How does a binder grip a surface where charged and greasy groups sit side by side? This site, on a DUF7344 domain-containing protein from Halobacteria, mixes acidic side chains and exposed backbone with a nonpolar stretch of helix. Polar groups need new partners when they lose their water, while nonpolar ones need a matching shape.

The target sequence: MVGPQEADETANTVFEILSHQRRRYALECLREYENPLPLADLADEVAVREYDASLPEISAETVKRVYLSLYHTHVPKLAAAEYVRYSQDRDTVTLRVHSEQAEHLRAQLESSRPVTN

The starting binder, a nanobody: QVQLVESGGGLVQAGGSLRLSCAASGRTDSTRSMGWFRQAQGKEREFVATINFVSDKTYYTNSVKGRFTISRDDATNTVYLQMNSLKPEDTAIYYCAAALRSGLNLYDYPEAYDYWGQGTQVTVSS

Modelled complex:
Amino acid sequence: MVGPQEADETANTVFEILSHQRRRYALECLREYENPLPLADLADEVAVREYDASLPEISAETVKRVYLSLYHTHVPKLAAAEYVRYSQDRDTVTLRVHSEQAEHLRAQLESSRPVTN
Amino acid sequence: QVQLVESGGGLVQAGGSLRLSCAASGRTDSTRSMGWFRQAQGKEREFVATINFVSDKTYYTNSVKGRFTISRDDATNTVYLQMNSLKPEDTAIYYCAAALRSGLNLYDYPEAYDYWGQGTQVTVSS
């Protein structure tokens, strides 16, 4: 049982994690596909959502920029918050499926999603 | 549309080396990976190696690790397979393949690849 201050810090951490669209898309993709998921595949799927386009319409250079952002910024933030695990050897990302964190993440993603479109 | 043309095959003695080339042309800017498969007479097409253009990671089937090296020249849209220490069991038609996606952990399956070359024969004599 966490105290009121720790509950506030947990809520602030979740809000900070979900404040960036790329992190939201990454978490959505990790829920949709079997894990471990290669980071390059995650970058493809995030780019599809960000550009609202099919993969053939998105250049590899554009996806590489998404990949680098995930690698250097977003995956580290998600891993530090214990929402994902990153394997350096395999270059893969795994959604952490602990019951409490998974349920909290699911609820926050649903409350953060646009109602339409 | 992407077109792939392999070259560099031929006859070589066991222990020798060959370098295969795969020149890609057409609309290549959205290609996520390119790789090599091979098909020996009477056998299924099997994965050899692939390189992912987004992560720069390379992957190899176990039987060629340490002997074959896949590489890429961005300037010429060409992917190479350097084959060293060749064995008679490496004899096959080698196909270049290109994918518009990273394969979702399926990079060693032919179904993950959208475009294919016509193949180049490699024959390794004892």

Structures and outcomes here all come from a prediction model and its scoring of the interface, with nothing measured in a lab. Numbering runs sequentially along each chain.

At the start, the binder's CDR1 loop reaches target Asp44 and the backbone from Leu55 to Ala60. CDR2 rests on the target helix bearing Val63, Lys64 and Tyr67, and CDR3 lies around target Asp41.

What does R32Y/S102R do? Binder Arg32 forms a salt bridge with target Asp44, and binder Ser102 hydrogen-bonds to the same residue.

Result: Predicted binding is far weaker, with no reliable placement of the binder. Replacing both partners of Asp44 at once is a plausible cause.

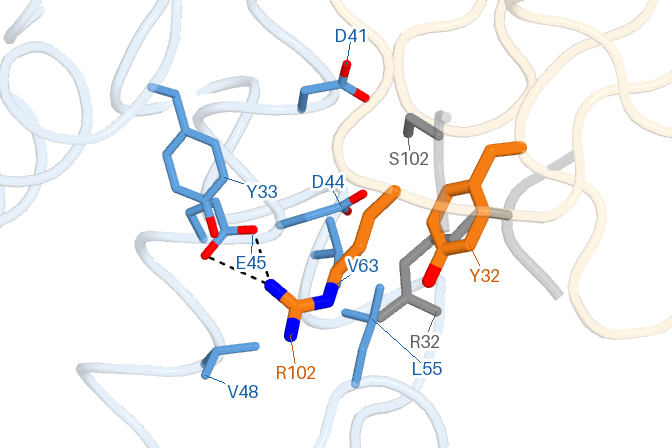
R32Y/S102R near target Asp41, Asp44 and Glu45, with old side chains gray, new ones orange and target residues blue. These views use one predicted model apiece and draw its polar contacts as dashes; the description keeps to bonds found in a majority of the models.

How does R32F/V54L/N105F fare? Besides its salt bridge, binder Arg32 bonds to the backbone of target Leu55 and Ile58. Binder Val54 touches target Ala40, Val63 and Tyr67, while Asn105 bonds to target Pro36 and Asp41.

Result: The mutant ranks far lower, and its docking is uncertain. Phenylalanine side chains cannot supply those hydrogen bonds, which may contribute.

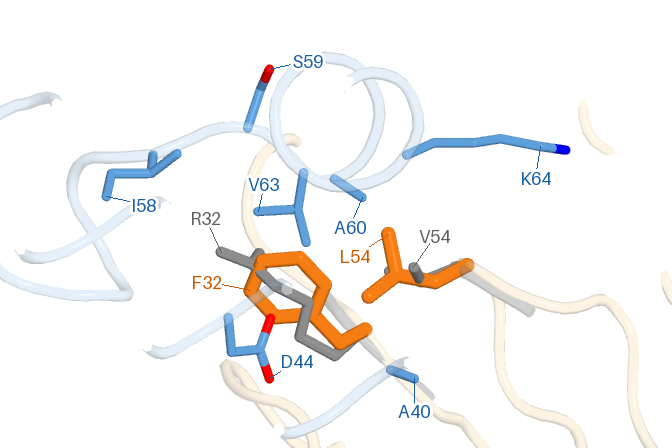
R32F and V54L overlaid near target Ala40, Asp44 and Val63.

What about V54I alone? It adds one carbon where the binder meets target Ala40, Val63 and Tyr67.

Result: Predicted binding is stronger, making this the current lead. Ile54 keeps those neighbors and also reaches target Ala60, probably filling the nonpolar patch more completely.

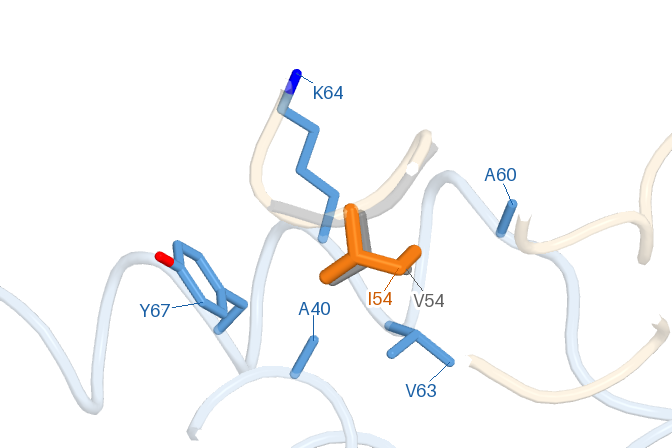
V54I among target Ala40, Ala60, Val63 and Tyr67.

What happens with L100V/S102M? Binder Leu100 grazes target Leu55 and Pro56, and Ser102 hydrogen-bonds to target Asp44.

Result: The pair is superior by the score and is kept. Val100 only brushes target Pro56, while Met102 trades the Asp44 bonds for contact with target Tyr33, Asp41 and Glu45. That packing may compensate, though neither mutation is tested alone.

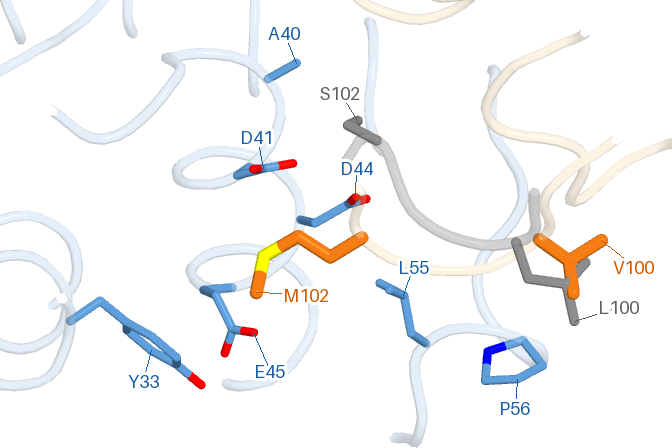
L100V/S102M beside target Tyr33, Asp41, Glu45 and Pro56.

Where does D29H/I54W/N105W land? Binder Asp29 makes a backbone-to-backbone bond with target Ala60, Ile54 occupies the nonpolar patch, and Asn105 leans on target Pro38.

Result: It ranks far below the current lead, and no dependable complex emerges. Two tryptophans may be too bulky to fit.

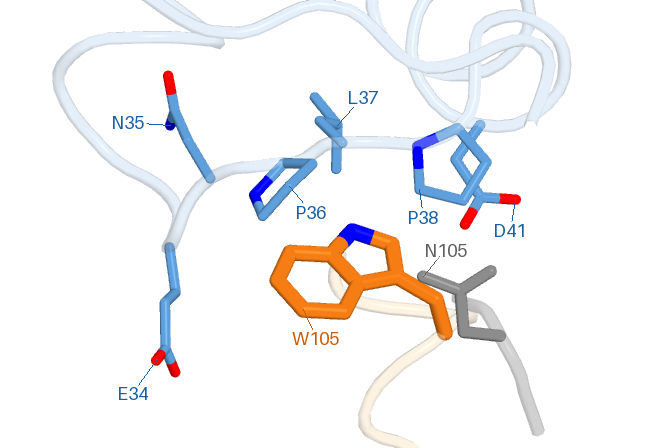
N105W near target Pro36, Pro38 and Asp41.

And S30N/F53P/S55R? Binder Ser30 rests on target Pro56, Phe53 skims target Lys64, and Ser55 lies against target Tyr67.

Result: These mutations are predicted to impair binding severely, leaving no trustworthy contacts to inspect. Proline restricts the backbone and could distort CDR2, but the other changes may matter too.

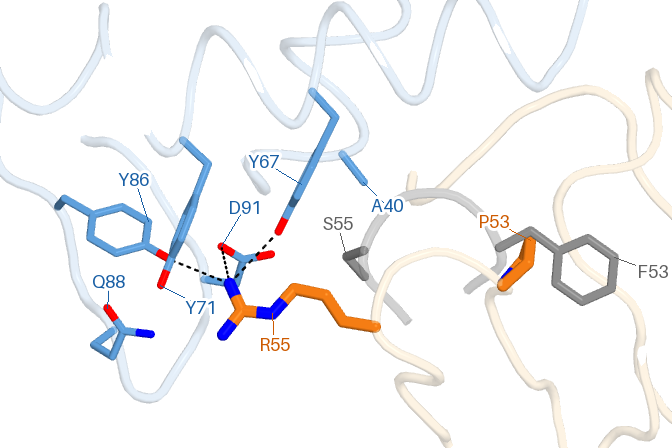
F53P and S55R near target Tyr67, Tyr71 and Asp91.

What comes of S55V/G103F? Binder Ser55 touches target Tyr67, and the backbone of Gly103 bonds to target Asp41.

Result: Predicted binding is weaker. Both contacts survive, but binder Met102 leaves target Tyr33 and Glu45, and binder Lys57 leaves target Asp91. A large ring in place of glycine may nudge CDR3 aside.

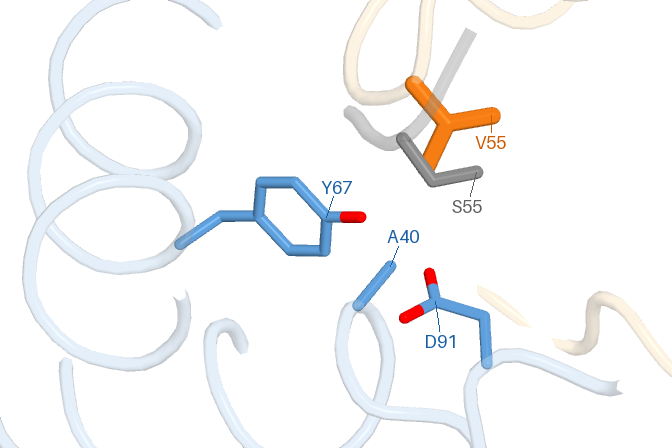
S55V with target Ala40, Tyr67 and Asp91.

How about S55V/M102S/E111S? Binder Ser55 again starts against target Tyr67, Met102 contacts target Tyr33, Asp41 and Glu45, and Glu111 has no lasting partner on the target.

Result: This mutant ranks higher and becomes the current lead. Val55 stays on Tyr67, Ser102 restores the bonds to target Asp44, and Ser111 remains off the interface. Those bonds may help, as may shedding negative charge against an acidic target. Since S55V appears in both mutants, G103F looks the likelier cause of the previous drop.

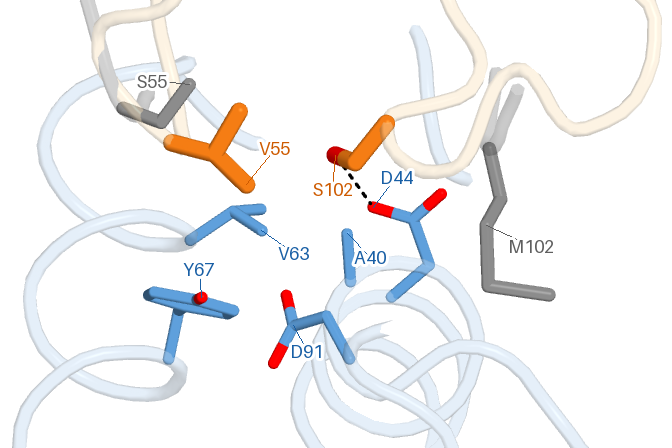
S55V and M102S overlaid near target Ala40, Asp44 and Tyr67.

What does I54Y change? Binder Ile54 now nestles among target Ala60, Val63, Lys64 and Tyr67.

Result: The mutant is far inferior by the score, with no convincing docked arrangement. This single mutation suggests that the patch cannot accommodate a long, rigid ring.

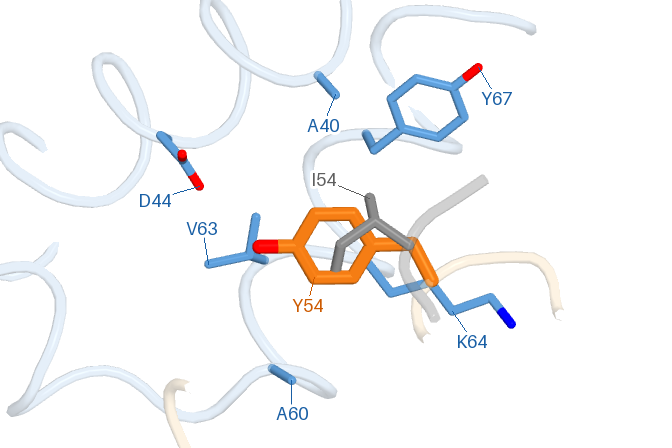
I54Y overlaid near target Ala60, Val63, Lys64 and Tyr67.

What follows from N105R/Y109F? Binder Asn105 sits on target Pro38, while Tyr109 makes no consistent target contact.

Result: The pair is predicted to improve binding and carries forward. Arg105 still covers Pro38, and the backbones of binder Leu104 and Arg105 both bond to target Asp41. Positive charge plausibly suits this acidic area, though Phe109 could contribute indirectly.

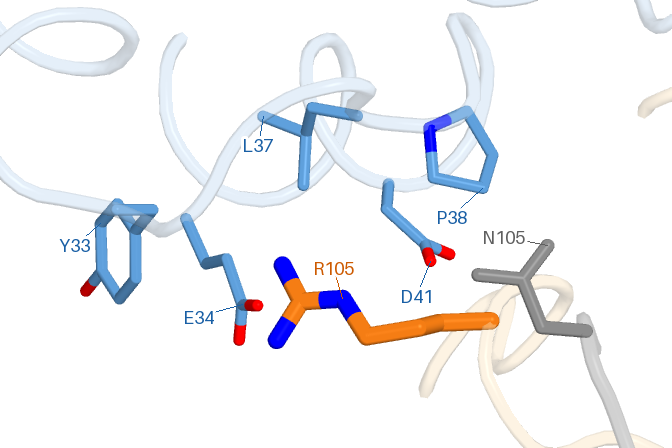
N105R beside target Glu34, Pro38 and Asp41.

How does S102F/L104I compare? Binder Ser102 hydrogen-bonds to target Ala40 and Asp44. Leu104 touches target Pro38 and Ala40, with its backbone bonded to Asp41.

Result: Predicted binding is much weaker, and the binder's position is unresolved. Phenylalanine may crowd a polar spot, and isoleucine's branch near the backbone may disturb the loop.

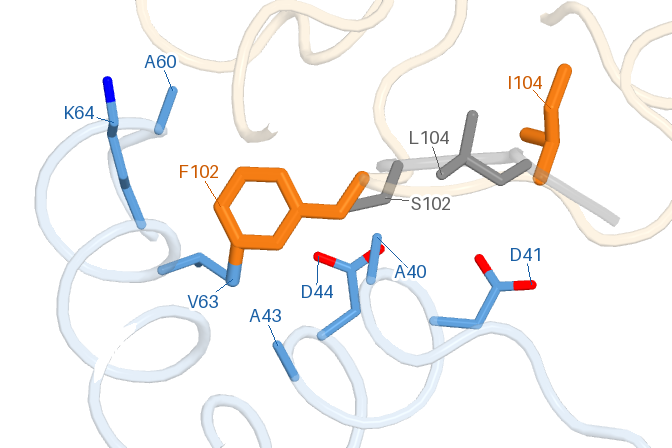
S102F/L104I near target Ala40, Asp41 and Asp44.

What is the effect of R32S/S102D? Binder Arg32 and Ser102 both engage target Asp44, and the arginine also bonds to the target backbone.

Result: The mutant ranks far lower and lacks a credible binding geometry. Removing a positive partner of Asp44 while adding a negative neighbor probably turns attraction into repulsion.

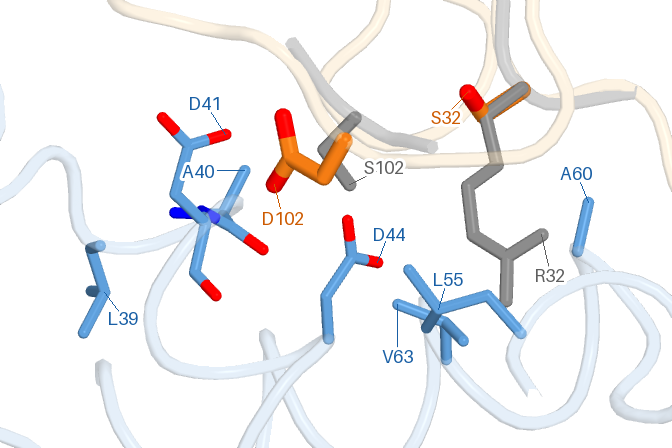
R32S/S102D overlaid near target Asp41, Asp44 and Leu55.

What about I54L/D56L? Binder Ile54 spans target Ala40, Ala60, Val63, Lys64 and Tyr67, and binder Asp56 forms a salt bridge with that lysine.

Result: By the score, it is far inferior. Leu54 misses target Ala60 and Val63, and Leu56 finds no stable partner. Poorer shape matching and the lost charge pair could each contribute.

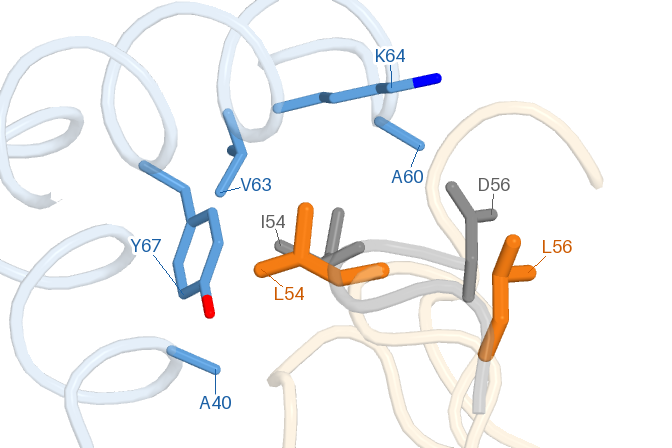
I54L/D56L with target Ala60, Val63, Lys64 and Tyr67.

Where does S102R/G103R rank? Binder Ser102 bonds to target Ala40 and Asp44, and the Gly103 backbone to target Asp41.

Result: It ranks far lower. Arg102 gains a salt bridge with target Glu45, but Arg103 holds nothing steadily, and the binder shifts, losing CDR1 contacts with target Leu55, Pro56 and Ala60. Complementary charge apparently cannot make up for that displacement.

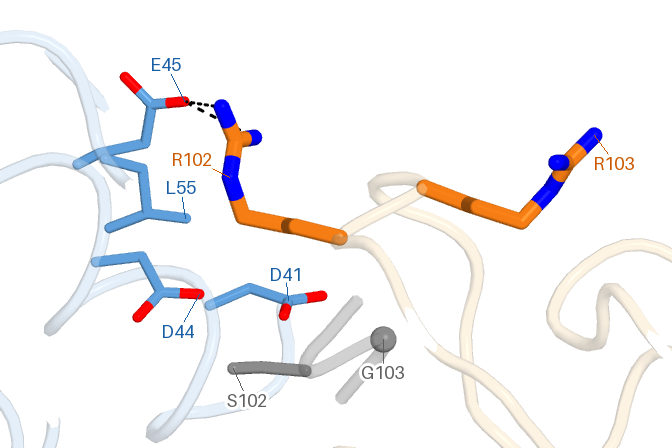
S102R/G103R overlaid near target Asp41, Asp44 and Glu45.

What does S102N/G103K do at the same positions? The bonds to target Ala40, Asp44 and Asp41 are again the starting point.

Result: Predicted binding is stronger, giving a new current lead. Asn102 preserves serine's hydrogen bonds and adds packing against target Asp41 and Asp44, while Lys103 only grazes Asp41. Binder Ser30 gains a bond to the backbone of target Ile58. Asparagine seems compact enough to fit, and lysine may add longer-range attraction.

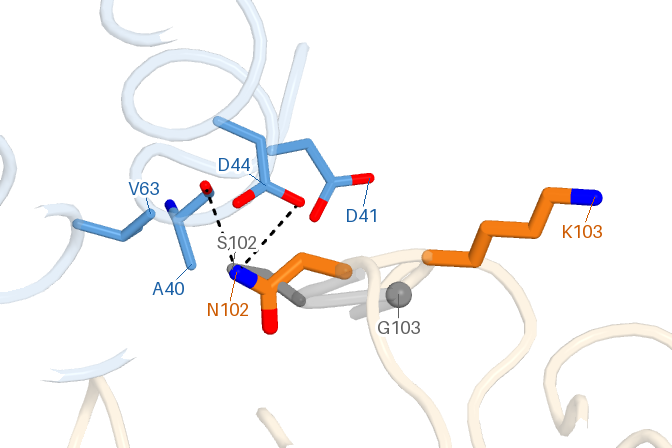
S102N/G103K beside target Ala40, Asp41 and Asp44.

What if I54V/V100L restores two starting residues? Binder Ile54 covers the nonpolar patch, and Val100 now rests on target Pro56.

Result: The reversal is predicted to impair binding greatly. Val54 retains only target Ala60 and Val63, Leu100 has no steady contact, and the binder moves, losing CDR1 bonds to target Pro56 and Ala60. The interface may now depend on one or both replaced side chains.

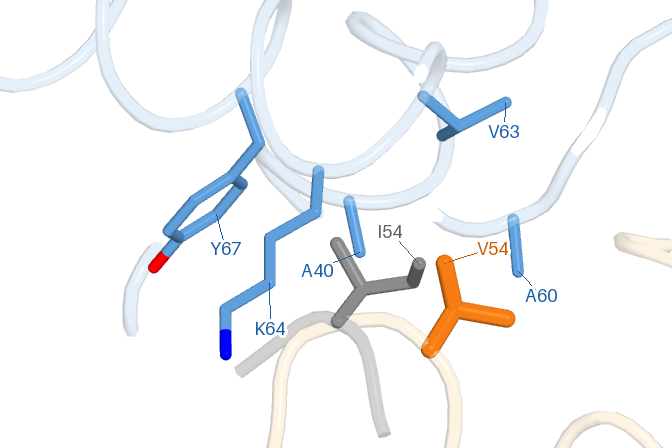
I54V among target Ala40, Ala60, Val63 and Tyr67.

How does S30G/D56Y/N102Q fare? Binder Ser30 bonds to the backbone of target Pro56 and Ile58, Asp56 pairs with target Lys64, and Asn102 bonds to target Ala40 and Asp44.

Result: Predicted binding is far weaker. The binder shifts, Gly30 loses contact, Tyr56 merely brushes target Lys64, and Gln102 bonds to the backbone of target Asp41 instead. Losing polar anchors in all three loops is the likely reason.

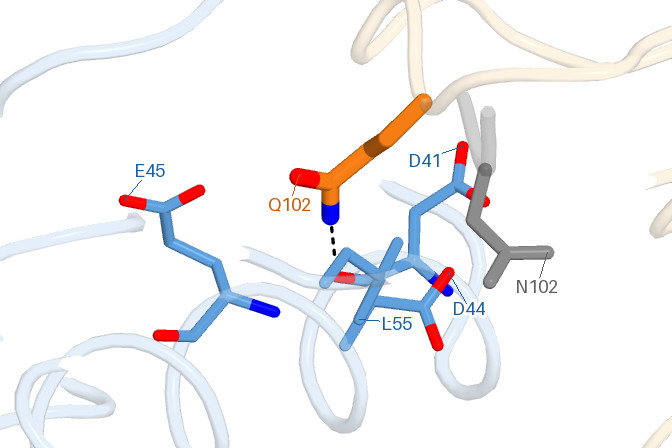
N102Q overlaid near target Asp41, Asp44 and Glu45.

The best design overall is the one reached with S102N/G103K. It carries V54I/S55V/L100V/S102N/G103K/N105R/Y109F/E111S, ranks far higher than the start, and has a confidently predicted interface.

Its sequence: QVQLVESGGGLVQAGGSLRLSCAASGRTDSTRSMGWFRQAQGKEREFVATINFIVDKTYYTNSVKGRFTISRDDATNTVYLQMNSLKPEDTAIYYCAAAVRNKLRLYDFPSAYDYWGQGTQVTVSS

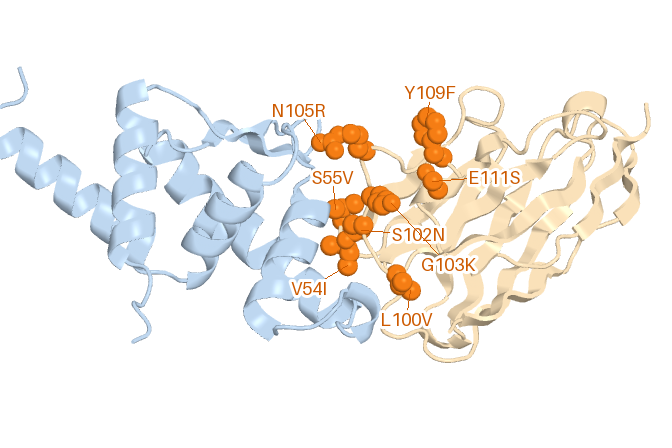
The final complex, with the target pale blue, the binder pale orange and side chains that differ from the start as orange spheres.

What does this target want from a binder? The predictions favor a medium-sized, branched hydrophobic residue at binder position 54, against target Ala40, Ala60, Val63 and Tyr67. This is the firmest lesson, because single mutations place isoleucine above valine and far above tyrosine.

The other preferences are inferred from combined mutations and contacts. Around target Asp44, the predictions favor binder Arg32 and a compact, neutral hydrogen-bonding residue at 102, such as asparagine or serine, although methionine is tolerated. Binder Ser30 supplies bonds to exposed target backbone, and Asp56 pairs with target Lys64. Binder Val55 and Val100 give modest nonpolar cover to target Tyr67 and Pro56, respectively, while binder Leu104 and Arg105 lie over target Pro38.

The predictions argue against replacing binder Arg32 or Asp56, putting aromatic rings at 54, 102, 103 or 105, or placing either charge at 102. Added positive charge appears welcome at 103 and 105, provided the loops keep their seating and CDR1 its hold on the target backbone.